The starting design is an 83-residue minibinder that lays two helices against its target, a BON domain-containing protein from Halanaerobiaceae. Read every effect on binding as a prediction, since both structures and outcomes are computed rather than measured.

Target: MKTKKTDSIKNLQEKIDRDRNIGSYGIKVEEAAGDIIVTGIVDTLDELKYTENLLNALTANKKIEMAVSVSTDGAVTDDDSLLEVAEEIADNPELKDKINIRVNKGKVHLSGQVDQRELKEEAENTAAKARGVIAVENQIKVGTNARNEGVDDIFHSQVRNDEEE

Starting design: SEKEKEVIKELEELAENYREFLKEQLPKLKKVRKKIIEKAKAGEYDRSFYVLLGKEARILNKIGRQTFHFQRLVIETLAKLSQ

This is the structural model for those sequences.
């Protein structure tokens, strides 16, 4: 009979349990109605994303229903999350003073400008590690010329008769 | 025996994973503690100070959970020798 998913589920559960980053969370993997269902609670959005990536890598394109959530334990306010994100961003000289941060109901909004895509990603990863963050909206622009000059020039050429923005 | 060799290999893997976990977490703890001490020396007991205390507590809790989890996995792996 079909033992591939049963063996795969047991092996998947073992790999999760032995993972050095998330093994202690007691994340459970089950098979229901032909789908792989993953349940649990982790501390941060970064750990949720890590869990998703690990599972996708281990299941080779199987459908996974992710029912893992980020802990919303009690006393963390948007101001607390903002302060933690701001502090960690300020610790990186390449990000310091370049990133605007807003937090609303656990959603972090990042804006500003950096020179490299890697810095945009690093700012998002930093925000995802903070307490109370359940989502990151990353609107940081990369480069000084790559987007604004092309789009603004086209719009202003079509809409107005001068070059003022 | 083959079973004993397999168990030893699994124990070595568990120990390496735990070592790598600590190698990642301990610098984070040290960094947070340094910031806490700096604020305390400056008399800065503001909201940012208490956010740092909360971060320290979360790192310590994560280390404790992983330590207990590692010990449980070692015991379970050794139990294979009794089968």
């Amino acid at each position: 009979m079909k033992t591939k998913k049963t063996d795969s589920i047991k092996n998947l559960q073992e790999k999760i349990d032995r993972d050095r980053n998330i093994g202690s969370y007691g994340i459970k993997v089950e098979e229901a109605a032909g789908d792989i269902i993953v349940t649990g609670i982790v501390d941060t959005l970064d750990e949720l994303k890590y869990t998703e990536n690990l599972l996708n890598a281990l299941t080779a394109n199987k459908k996974i229903e992710m029912a893992v959530s980020v802990s919303t334990d009690g006393a963390v306010t948007d101001d607390d999350s903002l302060l933690e994100v701001a502090e960690e961003i300020a610790d990186n000289p390449e990000l310091k003073d370049k990133i605007n941060i807003r937090v609303n109901k656990g959603k972090v909004h990042l804006s500003g400008q950096v020179d490299q895509r890697e810095l945009k990603e690093e700012a998002e990863n930093t925000a995802a590690k903070a307490r109370g963050v359940i989502a990151v909206e990353n609107q940081i622009k990369v480069g000084t010329n790559a987007r604004n000059e092309g789009v603004d020039d086209i719009f202003h050429s079509q809409v107005r008769n001068d070059e003022e923005e | 025996s083959e079973k004993e060799k397999e168990v030893i290999k699994e124990l070595e893997e568990l120990a390496e994973n735990y070592r790598e976990f600590l190698k990642e977490q301990l610098p984070k703890l040290k960094k947070v503690r340094k910031k806490i001490i700096e604020k305390a020396k400056a008399g800065e007991y503001d909201r940012s100070f208490y956010v740092l205390l909360g971060k320290e507590a979360r790192i310590l809790n994560k280390i404790g959970r992983q330590t207990f989890h590692f010990q449980r996995l070692v015991i379970e792996t050794l139990a294979k020798l009794s089968q």

Binder helix 1 runs past the target's Arg18 and Arg20 and reaches its acidic Glu87 and Asp91. Helix 2 meets the target's acidic stretch from Asp79 to Glu88, then Asp43, Glu47 and the patch from Gly23 to Tyr25. Each mutant is compared with the parent sequence, the best design so far. Swaps always name binder residues.

## Mutant 1

Problem: What does Glu20Trp/Glu24Lys do in helix 1?

Solution: The mutant is a better predicted binder. Glu20 rested against the target's Arg20, whereas Trp20 covers both Arg20 and Asn21, perhaps because a broad ring suits their flat side-chain groups. Position 24 only grazes Asn21 either way. Neither swap is isolated, and both enter the parent sequence.

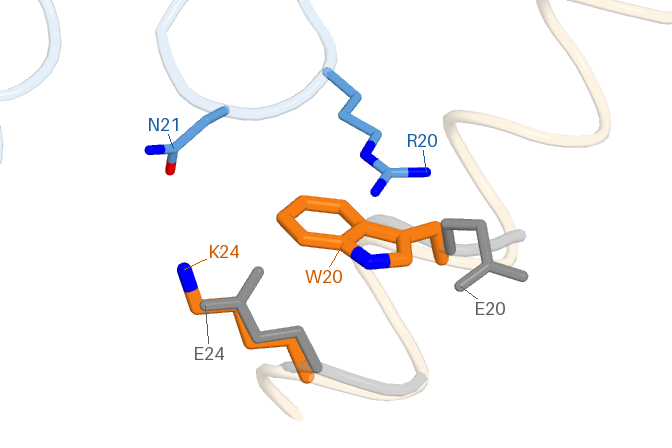
Glu20Trp/Glu24Lys beside target Arg20 and Asn21, with old side chains gray, new ones orange and target residues blue. Each close-up shows one of several predicted models, with close polar atoms joined by dashes; the description keeps to bonds found in a majority of the models.

## Mutant 2

Problem: How does Arg65Leu fare in helix 2?

Solution: It gives a poorer predicted binder. Arg65 forms a salt bridge with the target's Asp43 and both packs against and hydrogen-bonds to Tyr25. Short, nonpolar leucine merely brushes Ser24, and the lost contacts probably explain the drop. Arg65 stays.

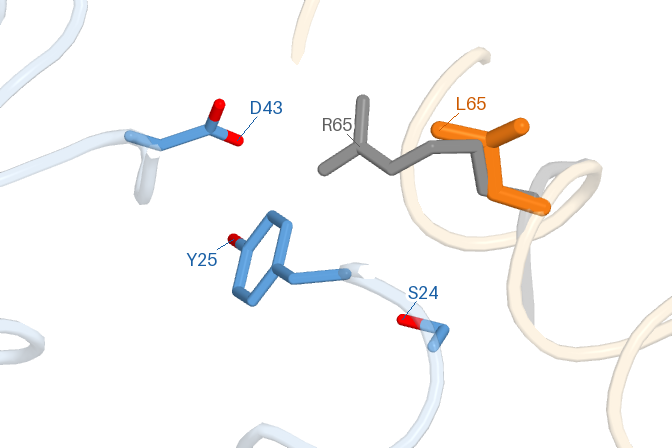
Arg65Leu with target Ser24, Tyr25 and Asp43.

## Mutant 3

Problem: What follows from Asn17Thr/Arg47Phe, one swap in each helix?

Solution: This is a far poorer predicted binder, and it is set aside. In the parent sequence, Asn17 lies against the target's Arg20, while Arg47 bridges to Asp80, hydrogen-bonds to Thr77 and packs against Asp79 and Leu83. The mutant cannot be placed reliably, so its contacts are unknown. Losing a positive charge among acids is a plausible cause, but either swap could be responsible.

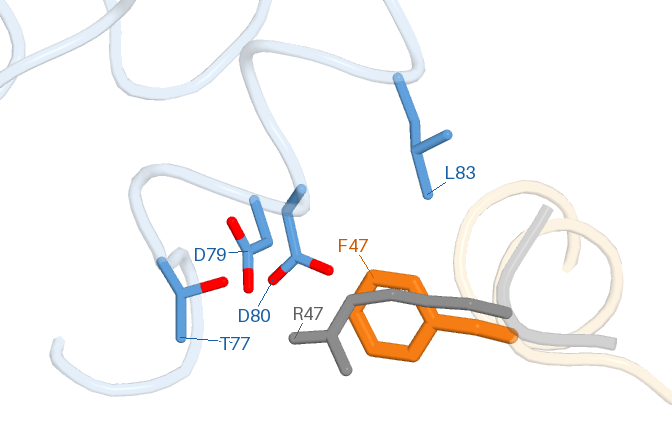
Arg47Phe with target Thr77, Asp79, Asp80 and Leu83.

## Mutant 4

Problem: How does Leu14Tyr/Lys55His, spanning both helices, compare?

Solution: The pair makes a far poorer predicted binder and is dropped. Tyr14 keeps leucine's packing against the target's Arg18 and adds a hydrogen bond. His55 gives up lysine's salt bridge to Glu88 and only skims Glu84 and Arg131, while binder Arg47 and Val51 lose some packing. The blame cannot be divided.

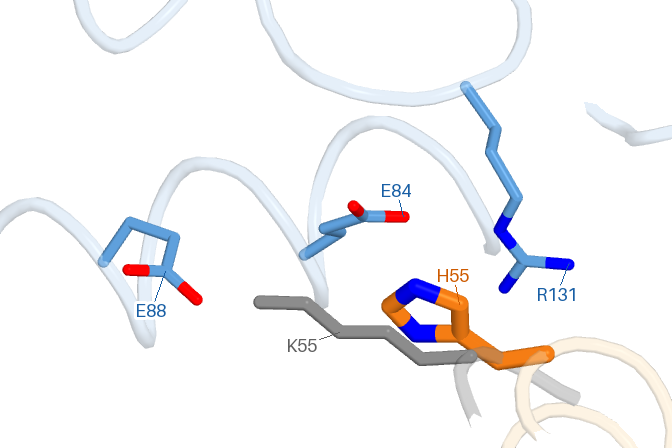
Lys55His with target Glu84, Glu88 and Arg131.

## Mutant 5

Problem: What happens with Ser48Leu/Leu52His, a turn apart in helix 2?

Solution: A better predicted binder results, and it becomes the parent sequence. Leu48 lightly touches the target's Leu83, as serine did, and now Glu87 too. His52 packs against Glu87 as leucine did, and binder Lys31 gains a salt bridge to Glu88. Polar histidine may suit this acidic surface, though the swaps share the credit.

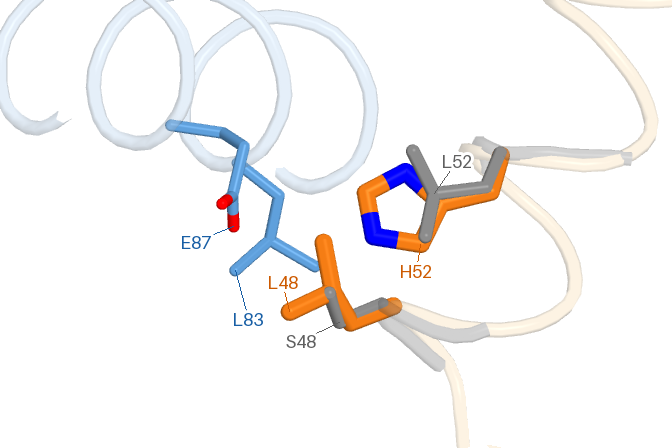
Ser48Leu/Leu52His with target Leu83 and Glu87.

## Mutant 6

Problem: What is the effect of Lys24Gln in helix 1?

Solution: The mutant is a comparable predicted binder. Lysine only grazes the target's Asn21, and glutamine has no lasting contact, so a positive charge here appears to matter little. Lys24 remains.

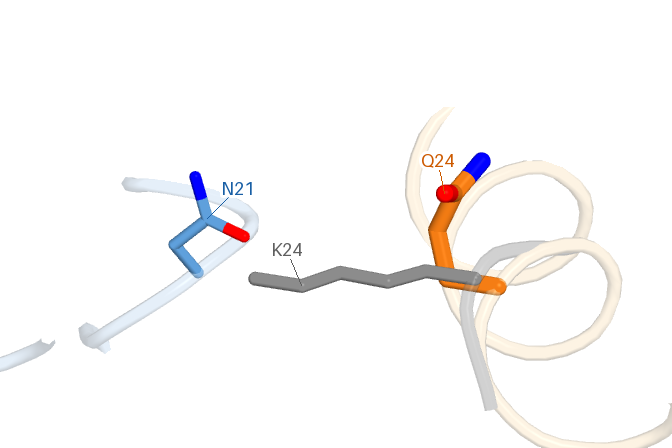
Lys24Gln near target Asn21.

## Mutant 7

Problem: What comes of a tyrosine in each helix, Asn17Tyr/Arg65Tyr?

Solution: Out comes a far poorer predicted binder, which is not kept. Tyr17 lies against the target's Arg20 as asparagine did, but Tyr65 trades arginine's contacts with Ser24, Tyr25 and Asp43 for a faint touch on Ser24. Binder Trp20 also loses Asn21, and Lys31 loses Glu88, suggesting a wider disturbance that either swap might cause.

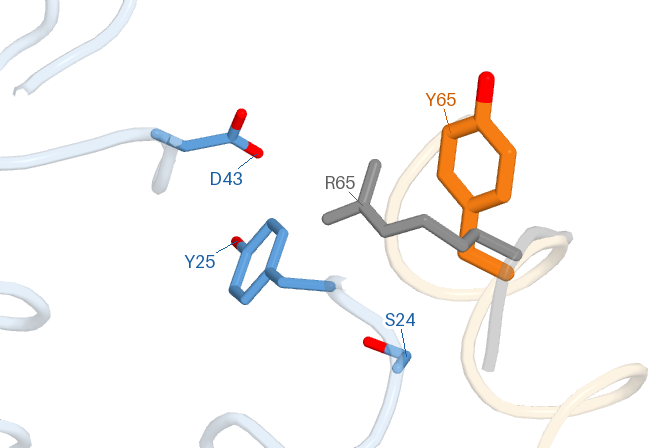
Arg65Tyr with target Ser24, Tyr25 and Asp43.

## Mutant 8

Problem: Where does Arg65Leu/His69Arg in helix 2 lead?

Solution: It leads to a far poorer predicted binder, so both swaps are discarded. Leu65 retains none of arginine's contacts. His69 hydrogen-bonds to the target's backbone at Asp17 and Gly23, whereas Arg69 packs in the same area but keeps only the Gly23 bond. The drop exceeds that of Arg65Leu alone on an earlier parent sequence, hinting that compact histidine fits better.

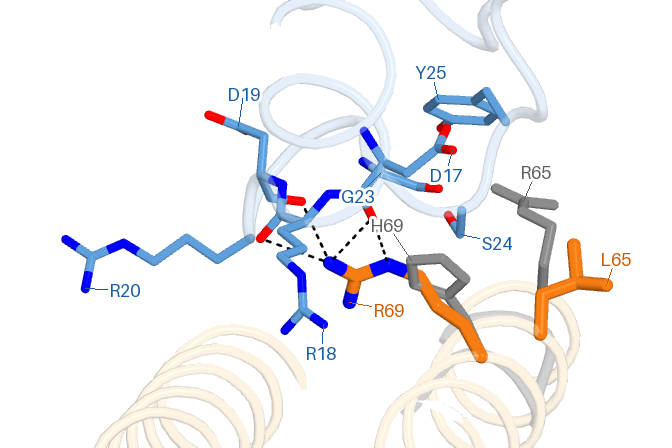
Arg65Leu/His69Arg with target Asp17, Gly23, Ser24 and Tyr25.

## Mutant 9

Problem: What does the charge reversal Lys55Glu do in helix 2?

Solution: It is neither a better nor a poorer predicted binder, and Lys55 stays. The salt bridge to the target's Glu88 disappears, and Glu55 packs against Glu84, close to the negative charges of both. The contacts do not explain this tolerance. The bridge seems dispensable, so its loss alone is unlikely to account for mutant 4.

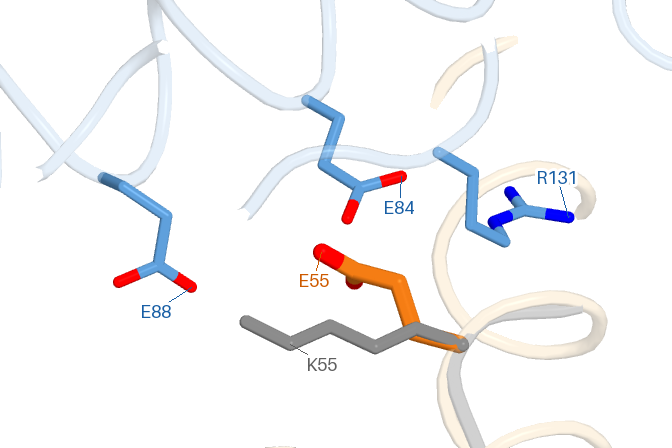
Lys55Glu with target Glu84, Glu88 and Arg131.

## Mutant 10

Problem: How does Lys31Leu/Lys35Pro in helix 1 turn out?

Solution: The result is a far poorer predicted binder and goes no further. Lys31 bridges to the target's Glu88 and Asp91, and Lys35 to Glu87 and Asp91. Neither replacement holds a contact. Proline may also distort the helix, so charge need not be the whole explanation.

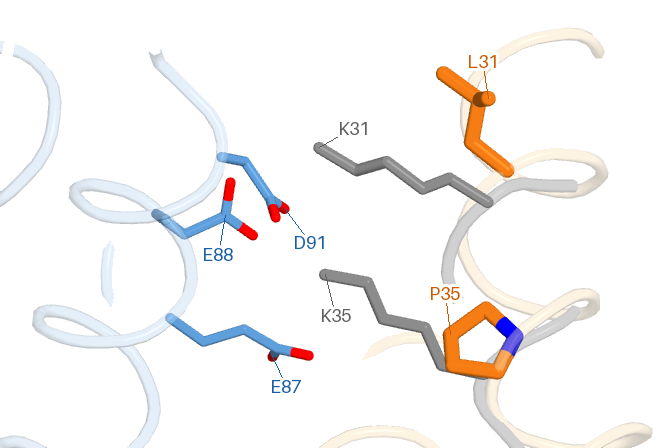
Lys31Leu/Lys35Pro with target Glu87, Glu88 and Asp91.

## Mutant 11

Problem: What does Val51Ala/Arg65Leu do in helix 2?

Solution: This mutant is a poorer predicted binder and is left behind. Val51 nestles against the target's Asp80, Leu83 and Glu84, while the smaller alanine scarcely reaches Leu83. Leu65 again loses arginine's contacts. Since Arg65Leu alone caused a similar drop, the cost of Val51Ala is uncertain.

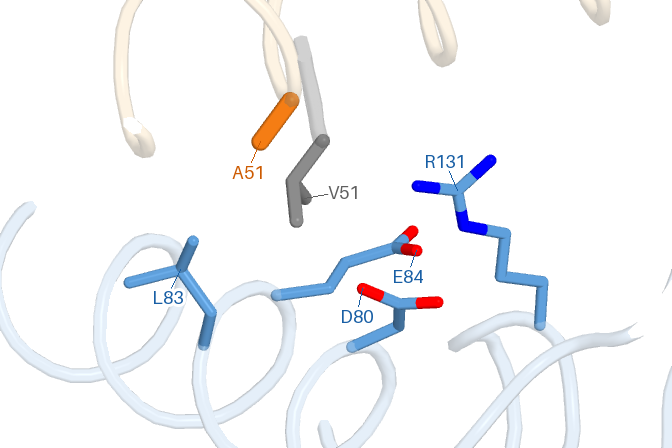
Val51Ala with target Asp80, Leu83, Glu84 and Arg131.

## Mutant 12

Problem: How do the helix 2 neighbors Arg65Tyr/Gln66Asp fare?

Solution: They give an equivalent predicted binder, leaving the parent sequence in place. Tyr65 again loses the target's Tyr25 and Asp43. Asp66 keeps glutamine's hydrogen bond to Ser24 but not the one to the Arg20 backbone. Binder Lys62 leaves Glu47 for Tyr25 and the Asn21 backbone, which may compensate. Arg65 thus seems replaceable in some settings, casting suspicion on Asn17Tyr in mutant 7.

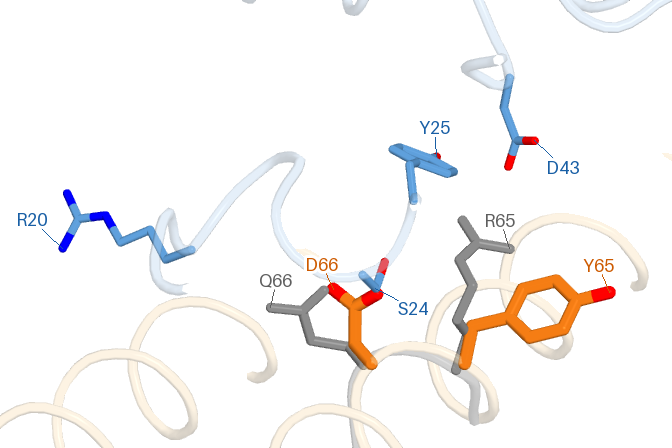
Arg65Tyr/Gln66Asp with target Arg20, Ser24, Tyr25 and Asp43.

## Mutant 13

Problem: What about Arg58Phe, midway along helix 2?

Solution: Phenylalanine makes a better predicted binder and joins the parent sequence. Arg58 bridged to the target's Glu84 but lay against the likewise positive Arg131. Phe58 packs against Asp43, Thr44 and Arg131, and binder Gly54 gains a backbone hydrogen bond to Arg131. Broader packing without charge repulsion probably outweighs the lost bridge.

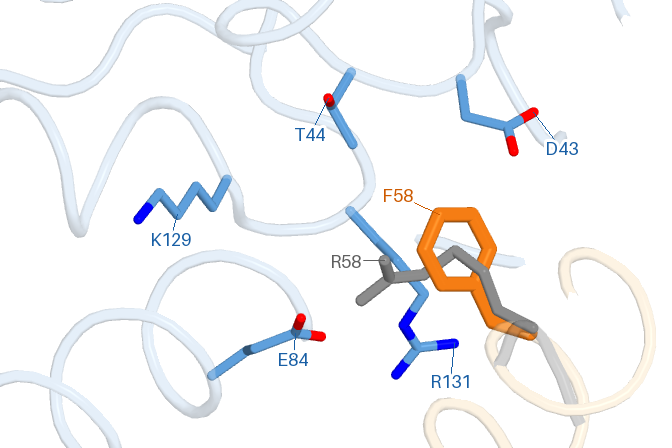
Arg58Phe with target Asp43, Thr44, Glu84 and Arg131.

## Mutant 14

Problem: How does Trp20Tyr/Leu48Asn, one swap per helix, compare?

Solution: It is a poorer predicted binder and is not adopted. The smaller Tyr20 keeps the target's Arg20 but loses Asn21. Asn48 touches Leu83 and Glu87 as lightly as leucine does. Binder Lys35 loses its bridge to Asp91, Val51 loses Glu84, and His52 exchanges packing on Glu87 for a hydrogen bond. Either swap may contribute.

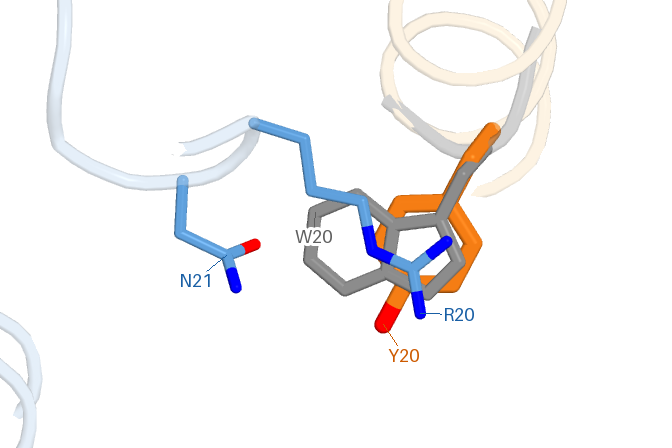
Trp20Tyr with target Arg20 and Asn21.

## Mutant 15

Problem: What happens when Trp20Glu/His52Leu restores a starting residue in each helix?

Solution: The reversion yields a poorer predicted binder, so Trp20 and His52 remain. Glu20 contacts the target's Arg20 but not Asn21, and Leu52 loses histidine's hold on Glu87. At least one of the two retained residues appears to help.

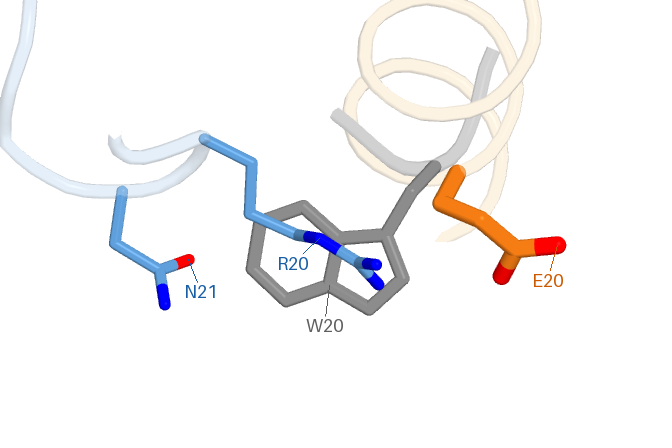
Trp20Glu with target Arg20 and Asn21.

## Mutant 16

Problem: What does Leu48Val/Phe58Met do in helix 2?

Solution: The two make a similar predicted binder, and the parent sequence stands. Val48 packs more closely than leucine against the target's Leu83 and Glu87. Met58 matches phenylalanine's contacts with Asp43, Thr44 and Arg131, although binder Gly54 loses its hydrogen bond and Glu10 and Lys35 each lose a salt bridge. An aromatic ring may be optional at 58.

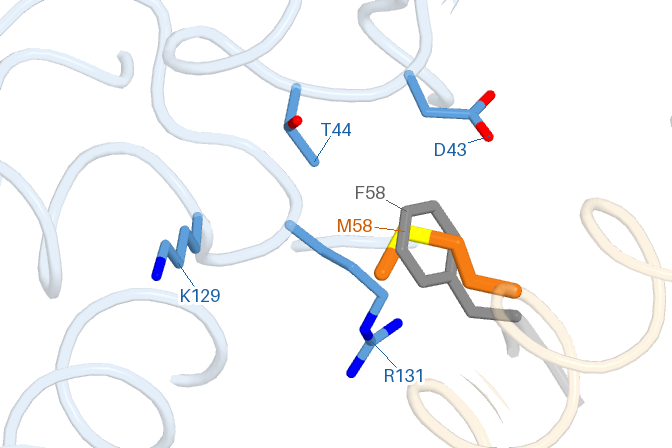
Phe58Met with target Asp43, Thr44 and Arg131.

## The final design

Mutant 13 is the overall best, carrying Glu20Trp/Glu24Lys/Ser48Leu/Leu52His/Arg58Phe. It is a far better predicted binder than the starting design, with a confidently modeled interface.

Final design: SEKEKEVIKELEELAENYRWFLKKQLPKLKKVRKKIIEKAKAGEYDRLFYVHLGKEAFILNKIGRQTFHFQRLVIETLAKLSQ

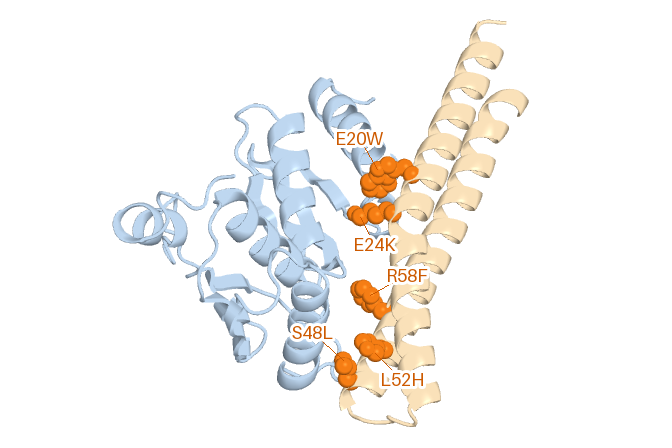
The final complex, with the target pale blue, the binder pale orange and side chains that differ from the start as orange spheres.

## What this target wants

The predictions favor a large nonpolar side chain at binder position 58, against the target's Asp43, Thr44 and Arg131, and arginine over leucine at 65, beside Tyr25 and Asp43. These preferences rest on single swaps.

Paired swaps give weaker support for tryptophan at 20, over the target's Arg20 and Asn21, and for compact histidine at 69, bonded to the target's backbone. Along the acidic stretch, the predictions favor positive side chains at binder positions 31, 35 and 47, nonpolar packing at 48 and histidine at 52. Val51 also packs there, though its value is unresolved. Positions 24 and 55 tolerate a change of charge.

The predictions argue against arginine at 58, leucine at 65 and stripping the lysine pair at 31 and 35, particularly with a helix-breaking proline. They also urge caution in replacing binder Leu14 or Asn17, whose swaps appear only in far poorer predicted binders, though never alone.